# Substitutions in a nanobody designed against a C1q domain protein

## Target and starting design

The target was a C1q domain-containing protein from Potamilus streckersoni, possibly one domain of a longer chain. The site spanned several strands and their neighboring loops, and the binder was a 117-residue nanobody. Numbering is sequential along each chain and follows no antibody scheme.

Target sequence: MCGANPVSFSVYLAHYTTHLGDHQVIKYDGVLTNEGNGYNPITGIFTCPEEGLYLFSFFTATLNEHKTWVELVVDGAGVSHAVSEGVRGGHDDQGGNVAILRIRAGQSVWIAIHGGADAELDSLDGYRHVTFSGVRLSG

Starting binder: EVQLVESGGGLVQTGGSLRLSCTASGSTSRLGFMGWYRQVPGTQYELVAGISLTGGTLYEDSVKGRFTISRDNAKNTLYLQMNSLKPEDTGMYYCAGFLIGSGGVSWGQGTQVTVSS

Computed backbone of the complex, before any changes:
């Protein structure tokens, strides 16, 4: 819908991160887009400023024998998952997923570690492998 | 501007319970996600529990099943019911509130929780 109230974000993890625990929220600290200011880099949480149909995409990445599962969570309910598993020898792996969901105003959406302990995310400001994006498609 | 005031901390024995409260005042109409944070030794804060405006909850793994976060939007008050307390739960607990649309965050002054063995 051109000209409607834009709500969108595209964020990335700007630093290599280790030792993440189960259900820990990923705090994407690099902000490319944050129209409507729904995404908060302090919490890693998108809070929906205007109800509508939303597309979310998210990607995870790992290096060297590390496996990380992540989950797209809406108000505490997990709705979609992605996984990455690096292999010995310096090989990276990246995985991702997309969901289209109706989100009510005030609901919160985040990406969390899903299972396991001591998770790793392989992302840097110059190599933006771990990302989270959302856009409001319609009312 | 939003001001947050915590209460309910104190000294309690292992296995005991406490209920923390956090009352928001000021321009609270856009107060969105709220959470309880505790200070890890040094200066690092960690989220203990969070709750969306619509009641969606988030818990740190170590407190799941023992702590319950809730909010009363009519009273602009956030609560944390802390049961089965352990010495590891000792710390300064801070209320935080995040404003929808502005990106602002407000922090309380903290309330001390001490769990004795």
């Amino acid at each position: 819908m051109c000209g409607a109230n834009p709500v969108s974000f595209s964020v990335y993890l700007a630093h290599y991160t280790t030792h993440l625990g189960d259900h820990q929220v990923i705090k994407y600290d690099g902000v490319l887009t944050n129209e409507g200011n729904g995404y908060n880099p302090i919490t890693g949480i998108f809070t929906c400023p205007e109800e509508g149909l939303y597309l979310f995409s998210f990607f995870t990445a790992t290096l060297n024998e590390h496996k990380t599962w992540v989950e797209l969570v809406v108000d505490g309910a997990g709705v979609s998952h992605a996984v990455s598993e690096g292999v010995r020898g310096g090989h990276d792996d990246q995985g991702g997923n997309v969901a289209i969901l109706r989100i009510r105003a005030g609901q919160s959406v985040w990406i969390a570690i899903h299972g396991g302990a001591d998770a790793e995310l392989d992302s840097l400001d110059g190599y933006r492998h771990v990302t989270f994006s959302g856009v409001r498609l319609s009312g | 501007e939003v001001q947050l005031v915590e209460s309910g901390g104190g000294l309690v024995q292992t296995g005991g319970s406490l209920r923390l409260s956090c009352t928001a005042s000021g321009s609270t109409s856009r107060l969105g996600f709220m959470g309880w944070y505790r200070q890890v030794p040094g200066t690092q804060y960690e989220l203990v529990a969070g709750i969306s405006l619509t009641g969606g909850t988030l818990y740190e793994d170590s407190v799941k099943g023992r702590f319950t976060i809730s909010r009363d939007n009519a009273k602009n008050t956030l609560y944390l019911q802390m049961n089965s307390l352990k010495p590891e739960d000792t710390g300064m607990y801070y209320c935080a509130g995040f404003l929808i649309g502005s990106g602002g965050v407000s922090w309380g002054q903290g309330t001390q929780v001490t769990v004795s063995s």

Initially, the binder's CDR2 loop lay against target Val25, Asp75, Gly106, Gln107 and Trp110. CDR1 touched target Ile45, CDR3 reached the stretch from Asn37 to Pro49, and the framework met Asp22 and His23.

All structures and outcomes came from computational prediction, and none was measured. Each trial was compared with the parent sequence, the best design up to that point. All substitutions were in the binder.

## Trial 1: Leu58Ala/Ser102Thr

With Leu58Ala/Ser102Thr, the binder was predicted to hold the target far more loosely. Binder Leu58 had packed against target Val25 and Trp110, while Ser102 only grazed target Asn37. The variant could not be placed reliably. Shortening the leucine may have removed nonpolar contact that this parent depended on, and the starting sequence was kept.

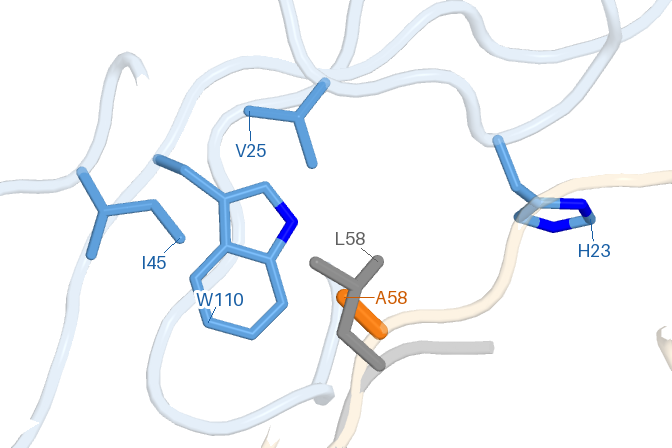
Leu58Ala near target Val25 and Trp110, with the old side chain gray, the new one orange and target residues blue. Only one of the repeated predictions is pictured each time, with dashes for its possible hydrogen bonds; a bond that most other predictions lack is treated as absent in the text.

## Trial 2: Thr54Ser/Ile100Asn

For Thr54Ser/Ile100Asn, predicted binding strength fell sharply. Binder Thr54 had hydrogen-bonded to target Asp75 and rested on Gly106 and Gln107, and binder Ile100 had covered target Thr47 and Pro49. No dependable pose emerged. Serine keeps the hydroxyl but lacks a methyl group, and asparagine is polar, so both changes may have cost packing.

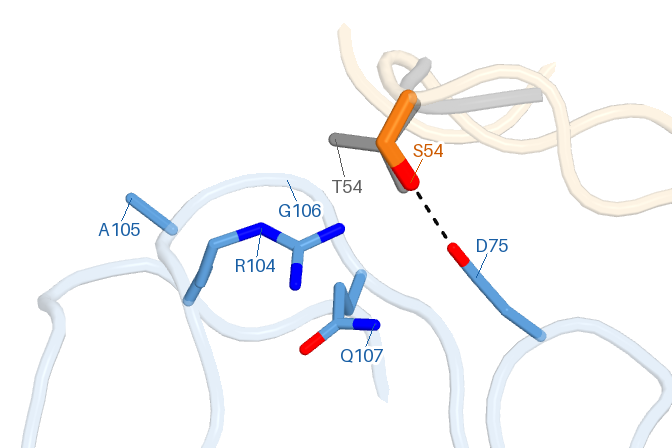
Thr54Ser beside target Asp75, Gly106 and Gln107.

## Trial 3: Phe33Leu/Phe98Tyr

Phe33Leu/Phe98Tyr sent computed binding steeply down. Binder Phe33 had lain on target Ile45, and binder Phe98 on target Asn40, Ile42 and Thr43. Leucine offers less flat surface, and tyrosine lengthens an already bulky ring. With the variant's placement uncertain, either change could have been responsible.

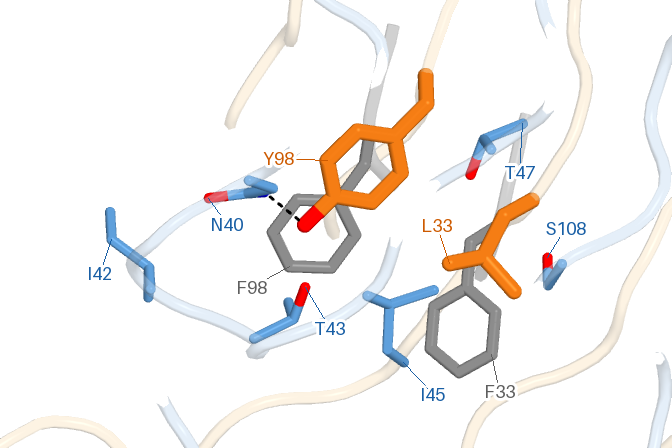
Phe98Tyr and Phe33Leu with target Asn40, Ile42, Thr43 and Ile45.

## Trial 4: Ile100Trp/Gly101Ser

Ile100Trp/Gly101Ser greatly weakened modelled binding. In the parent, the backbone of binder Gly101 hydrogen-bonded to target Asn37, while Ile100 packed on target Thr47 and Pro49. The variant had no trustworthy pose. A large indole and the loss of glycine's flexibility could each have disturbed this part of CDR3.

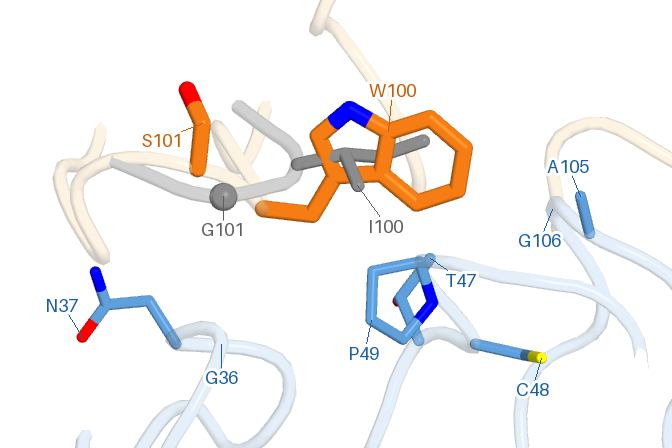
Ile100Trp and Gly101Ser near target Asn37, Thr47 and Pro49.

## Trial 5: Thr54Leu/Gly101Thr

Once Thr54Leu/Gly101Thr was introduced, the binder was expected to bind much more loosely, and its position became uncertain. Leucine cannot reproduce the hydroxyl bond from binder Thr54 to target Asp75. Branched threonine at binder position 101 may also have restricted the backbone that reached target Asn37.

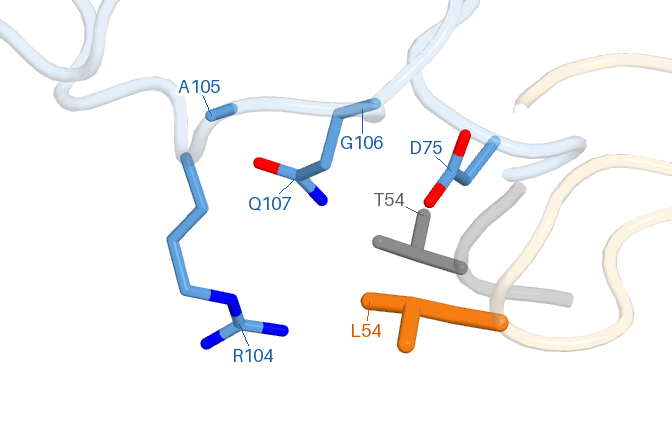
Thr54Leu with target Asp75, Gly106 and Gln107.

## Trial 6: Leu53Asn/Ile100Asn

For Leu53Asn/Ile100Asn, predicted affinity shrank markedly. Binder Leu53 had covered target Gly106, and binder Ile100 had met target Thr47 and Pro49. No reliable complex was obtained. Amides are costly to bury without hydrogen-bond partners, which may have made them poor replacements for these nonpolar side chains.

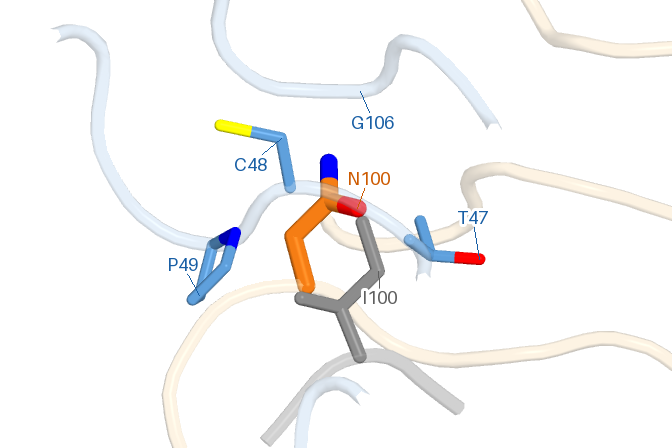
Ile100Asn beside target Thr47 and Pro49.

## Trial 7: Phe33Gln/Gly101Val

Computed binding dropped heavily with Phe33Gln/Gly101Val, which also lacked a credible pose. Glutamine replaced the binder ring that had packed on target Ile45, and valine replaced the glycine bonded to target Asn37. Lost hydrophobic contact and a stiffer loop were both plausible causes. The starting design remained the parent sequence.

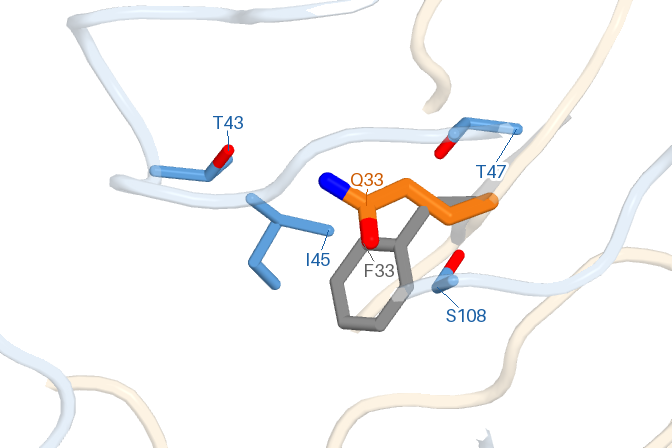
Phe33Gln, laid onto the earlier design's pose, near target Ile45 and Thr47.

## Trial 8: Ser52Thr/Phe98Asp

Ser52Thr/Phe98Asp strengthened predicted binding. Binder Thr52 kept the serine's hydrogen bond to target Asp75 and added packing on Asp75, Ser108 and Trp110, presumably through its extra methyl group. Binder Asp98 gave up the phenylalanine's contact with target Ile42, stayed against Asn40 and Thr43, and formed a hydrogen bond to Thr43. A short polar side chain appeared to suit this polar loop.

Elsewhere, the backbone of binder Gly104 bonded to target Asn40. Binder Asp61 and Lys64 lost their bonds to target His23, and binder Ile100 left target Pro49. The individual contributions were not separable, and both substitutions were carried forward.

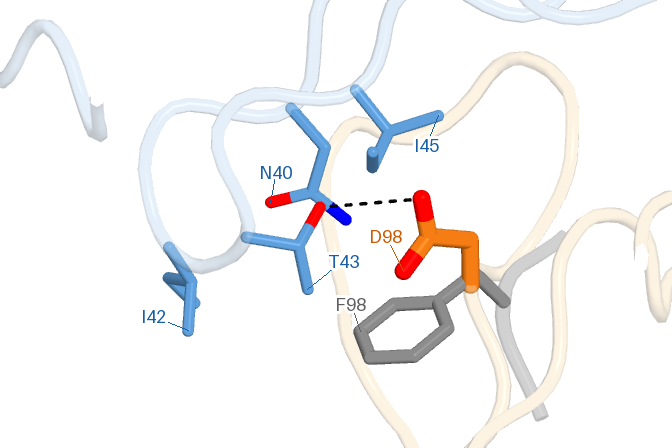
Phe98Asp with target Asn40, Ile42, Thr43 and Ile45.

## Trial 9: Thr54Leu/Gly103Ser

With Thr54Leu/Gly103Ser, the modelled binder held the target more loosely. Binder Leu54 still packed on target Gly106 and Gln107 but lost the hydrogen bond to Asp75, and binder Leu53 slipped off target Gly106. Binder Ser103, replacing a glycine that made only glancing contact, bonded to target Asn34 and packed on Pro41. The CDR2 losses apparently outweighed these gains, and the parent was retained.

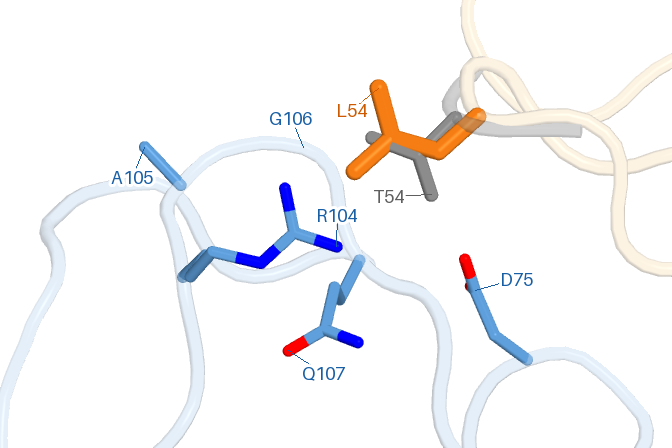
Thr54Leu next to target Asp75, Gly106 and Gln107.

## Trial 10: Asp98Asn/Gly103Ser

For Asp98Asn/Gly103Ser, predicted binding strength grew. Binder Asn98 preserved the packing on target Asn40 and Thr43 and the hydrogen bond to Thr43, without a charge that might be costly to bury. Binder Ser103 packed on target Pro41, this time with no bond to Asn34, and binder Asp61 settled against target Asp22.

Either substitution could have supplied the gain, although the result suggested that Leu54 had been the liability in trial 9. This variant became the parent sequence.

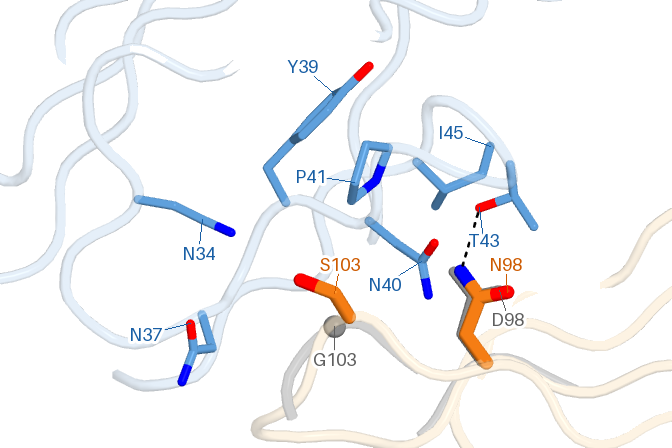
Asp98Asn and Gly103Ser with target Asn40, Pro41 and Thr43.

## Trial 11: Ser103Leu/Gly104Asp

Computed binding stayed about level with Ser103Leu/Gly104Asp. Binder Leu103 exchanged contact with target Pro41 for packing on Asn37 and a backbone bond to Asn40. Binder Asp104 lost the glycine's bond to target Asn40 and found no lasting partner.

Binder Ile100 regained target Thr47 and Pro49, but binder Asn98 lost its packing on target Asn40 and its bond to Thr43, and binder Thr54 left target Gly106. Gains and losses seemed to cancel, and the pair was not adopted.

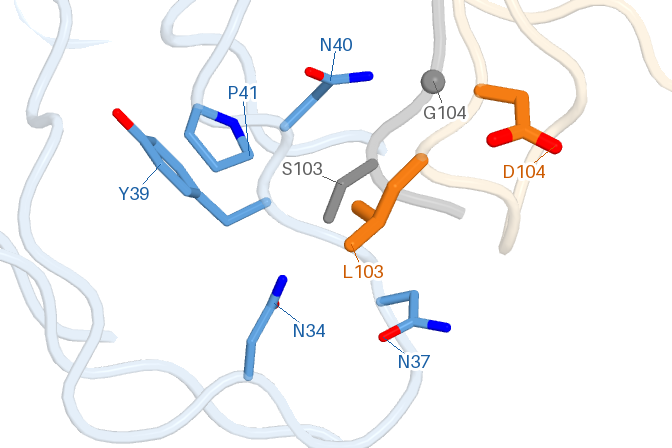
Ser103Leu and Gly104Asp near target Asn37, Asn40 and Pro41.

## Trial 12: Leu58Ala/Asn98Leu

Leu58Ala/Asn98Leu severely weakened predicted binding. Binder Ala58 kept contact with target Trp110 but no longer reached Val25. Binder Leu98 packed on target Thr43 and Ile45, leaving Asn40 and forfeiting the hydrogen bond to Thr43. Contacts from binder Thr54, Asp61 and Ser103 to target Gly106, Asp22 and Pro41, respectively, also disappeared. Nonpolar packing at position 98 apparently did not make up for these losses.

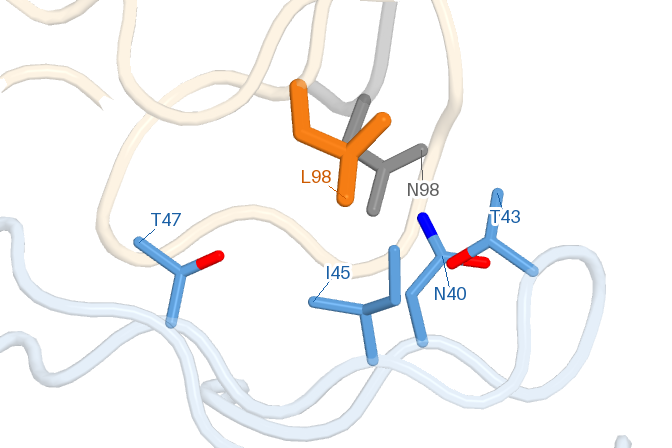
Asn98Leu with target Asn40, Thr43 and Ile45.

## Trial 13: Phe33Leu/Leu53Ser

With Phe33Leu/Leu53Ser, the binder was expected to bind far less tightly, and it could not be docked convincingly. Both changes shrank hydrophobic binder side chains, which had covered target Ile45 and Gly106. Because glycine has no side chain, a partner probably needs some reach to pack against it, and serine has little.

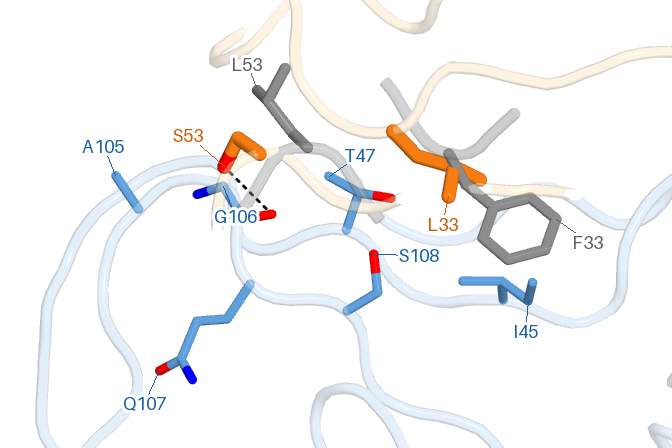
Phe33Leu and Leu53Ser near target Ile45 and Gly106.

## Trial 14: Leu58Ala/Ser102Thr

For Leu58Ala/Ser102Thr on the current parent, predicted binding strength rose. Binder Ala58 again kept target Trp110 and released Val25, while binder Thr102, like the serine, only brushed target Asn37 and Asn40. The new contacts lay in the framework, where the backbone of binder Tyr45 bonded to target Lys27 and binder Glu46 bonded to target Gln24. The smaller residue at position 58 may have let the framework approach more closely.

The same pair had fared very poorly in trial 1, so its effect depended on the changes since made at binder positions 52, 98 and 103. The result also pointed to Leu98 as the likelier problem in trial 12. Both substitutions were carried forward.

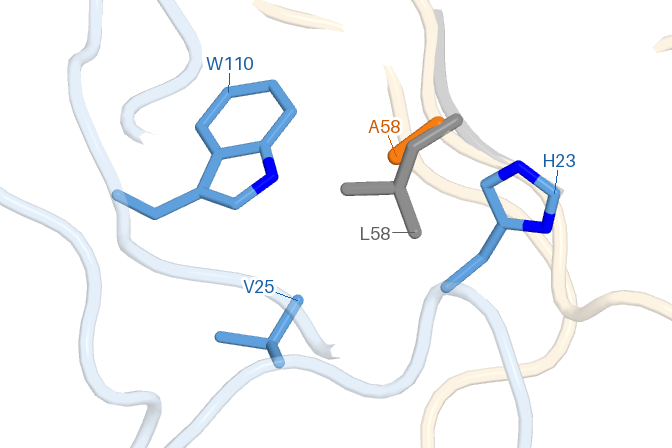
Leu58Ala with target His23, Val25 and Trp110.

## Trial 15: Thr54Ala/Gly56Glu

Thr54Ala/Gly56Glu brought modelled binding down substantially and left the pose unresolved. Alanine removed the hydroxyl through which binder Thr54 had bonded to target Asp75. Binder Gly56 had lain just at the edge of that aspartate, so glutamate there may have added charge repulsion.

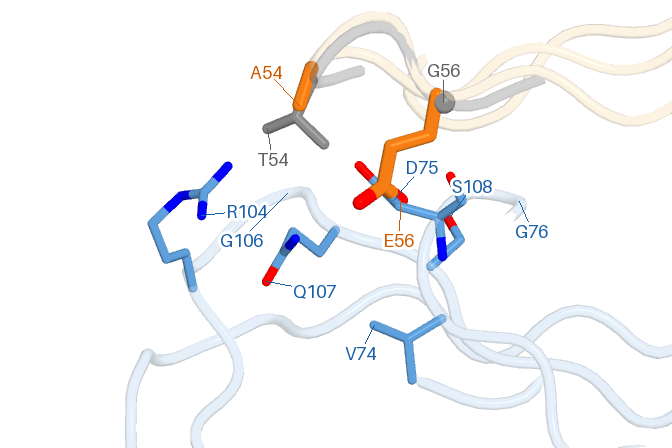
Thr54Ala and Gly56Glu, laid onto the earlier design's pose, near target Asp75, Gly106 and Gln107.

## Trial 16: Thr52Met/Gly101Phe

Thr52Met/Gly101Phe greatly reduced predicted affinity, and no reliable arrangement was found. Binder Thr52 had bonded to target Asp75 and fitted against Ser108 and Trp110, whereas methionine is longer and has no hydroxyl. Phenylalanine at binder position 101 may additionally have crowded the backbone contact with target Asn37.

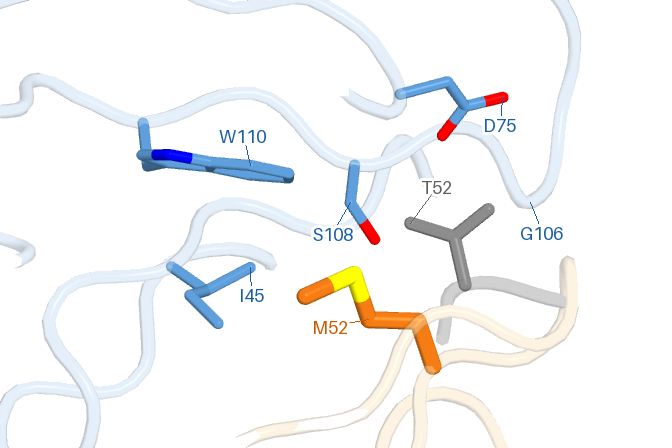
Thr52Met beside target Asp75, Ser108 and Trp110.

## Trial 17: Phe33Lys/Leu53Phe

Once Phe33Lys/Leu53Phe was introduced, the computed interaction became much weaker and the binder's placement doubtful. Lysine put a charge where binder Phe33 had packed on nonpolar target Ile45. Phenylalanine kept binder position 53 hydrophobic but may have been too bulky for the space over target Gly106.

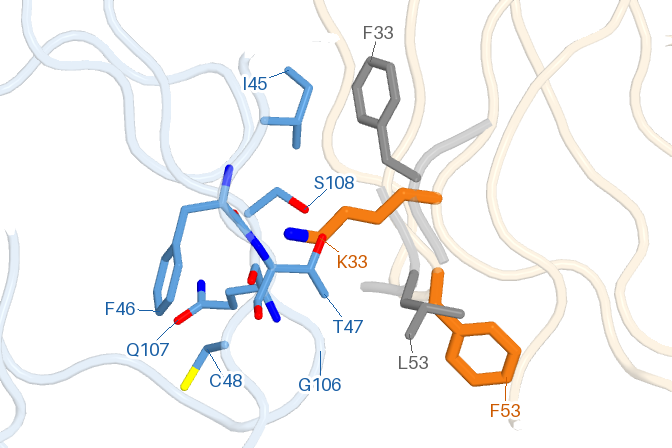
Phe33Lys and Leu53Phe, laid onto the earlier design's pose, near target Ile45 and Gly106.

## Trial 18: Tyr59Pro/Thr102Ile

For Tyr59Pro/Thr102Ile, predicted binding strength fell steeply. Binder Pro59 packed on target His23, which the tyrosine had scarcely reached, and binder Ile102 grazed only target Asn37. The binder shifted, separating its Thr54 from target Gln107 and its Asp61 from target Asp22. Even the accompanying relief of a like-charge pairing did not compensate. Proline may have distorted the backbone at the end of CDR2, although its effect was not isolated.

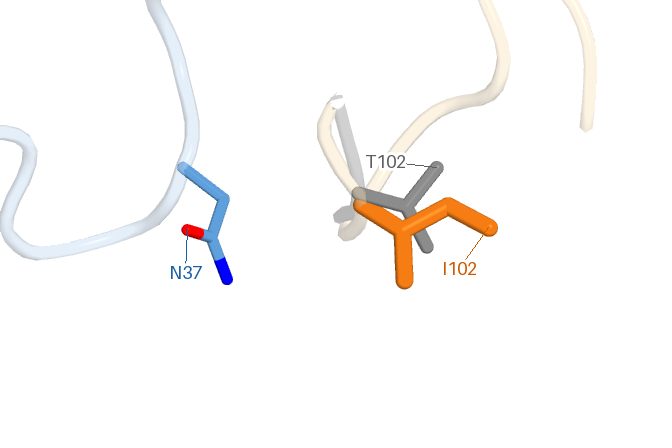
Thr102Ile beside target Asn37.

## Final design and what the predictions favor

The best design came from trial 14 and carried Ser52Thr/Leu58Ala/Phe98Asn/Ser102Thr/Gly103Ser relative to the start. Its interface was modelled with confidence, and it was predicted to bind far more strongly than the starting design.

Final binder: EVQLVESGGGLVQTGGSLRLSCTASGSTSRLGFMGWYRQVPGTQYELVAGITLTGGTAYEDSVKGRFTISRDNAKNTLYLQMNSLKPEDTGMYYCAGNLIGTSGVSWGQGTQVTVSS

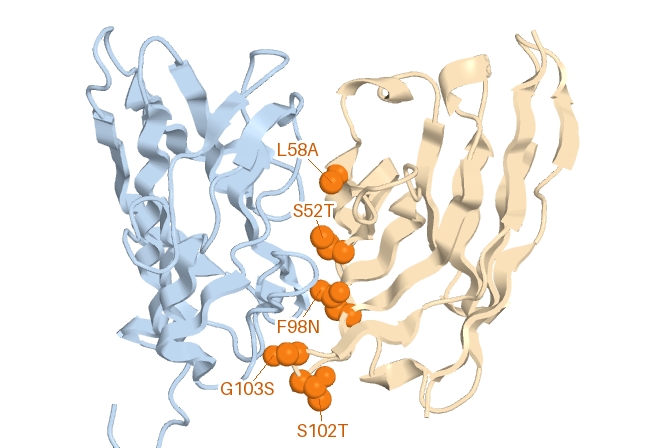
The whole final complex, with the target pale blue, the binder pale orange and side chains that differ from the start shown as orange spheres.

Because substitutions came in pairs, preferences at single positions remained inferences. In CDR2, the predictions favored threonine at binder positions 52 and 54, combining hydrogen bonds to target Asp75 with packing on Ser108 and Trp110 or on Gly106 and Gln107. They also favored keeping binder Phe33 over target Ile45 and binder Leu53 over target Gly106.

In CDR3, the predictions favored a short polar residue at binder position 98 that could bond to target Thr43, with asparagine in the best design. Glycine was preferred at binder position 101, whose backbone bonded to target Asn37. Binder Ser103, Gly104 and Val105 met target Pro41, Asn40 and Ile42, respectively, and positions 103 and 104 tolerated a joint change. Binder Ala58 with Thr102, accompanied by framework bonds to target Gln24 and Lys27, was favored only after the other changes were in place.

The predictions disfavored variants that removed the hydroxyls facing target Asp75 or placed an acid beside it. They also disfavored those that replaced binder Phe33, Leu53 or Gly101, or that put leucine at position 98 or proline at position 59.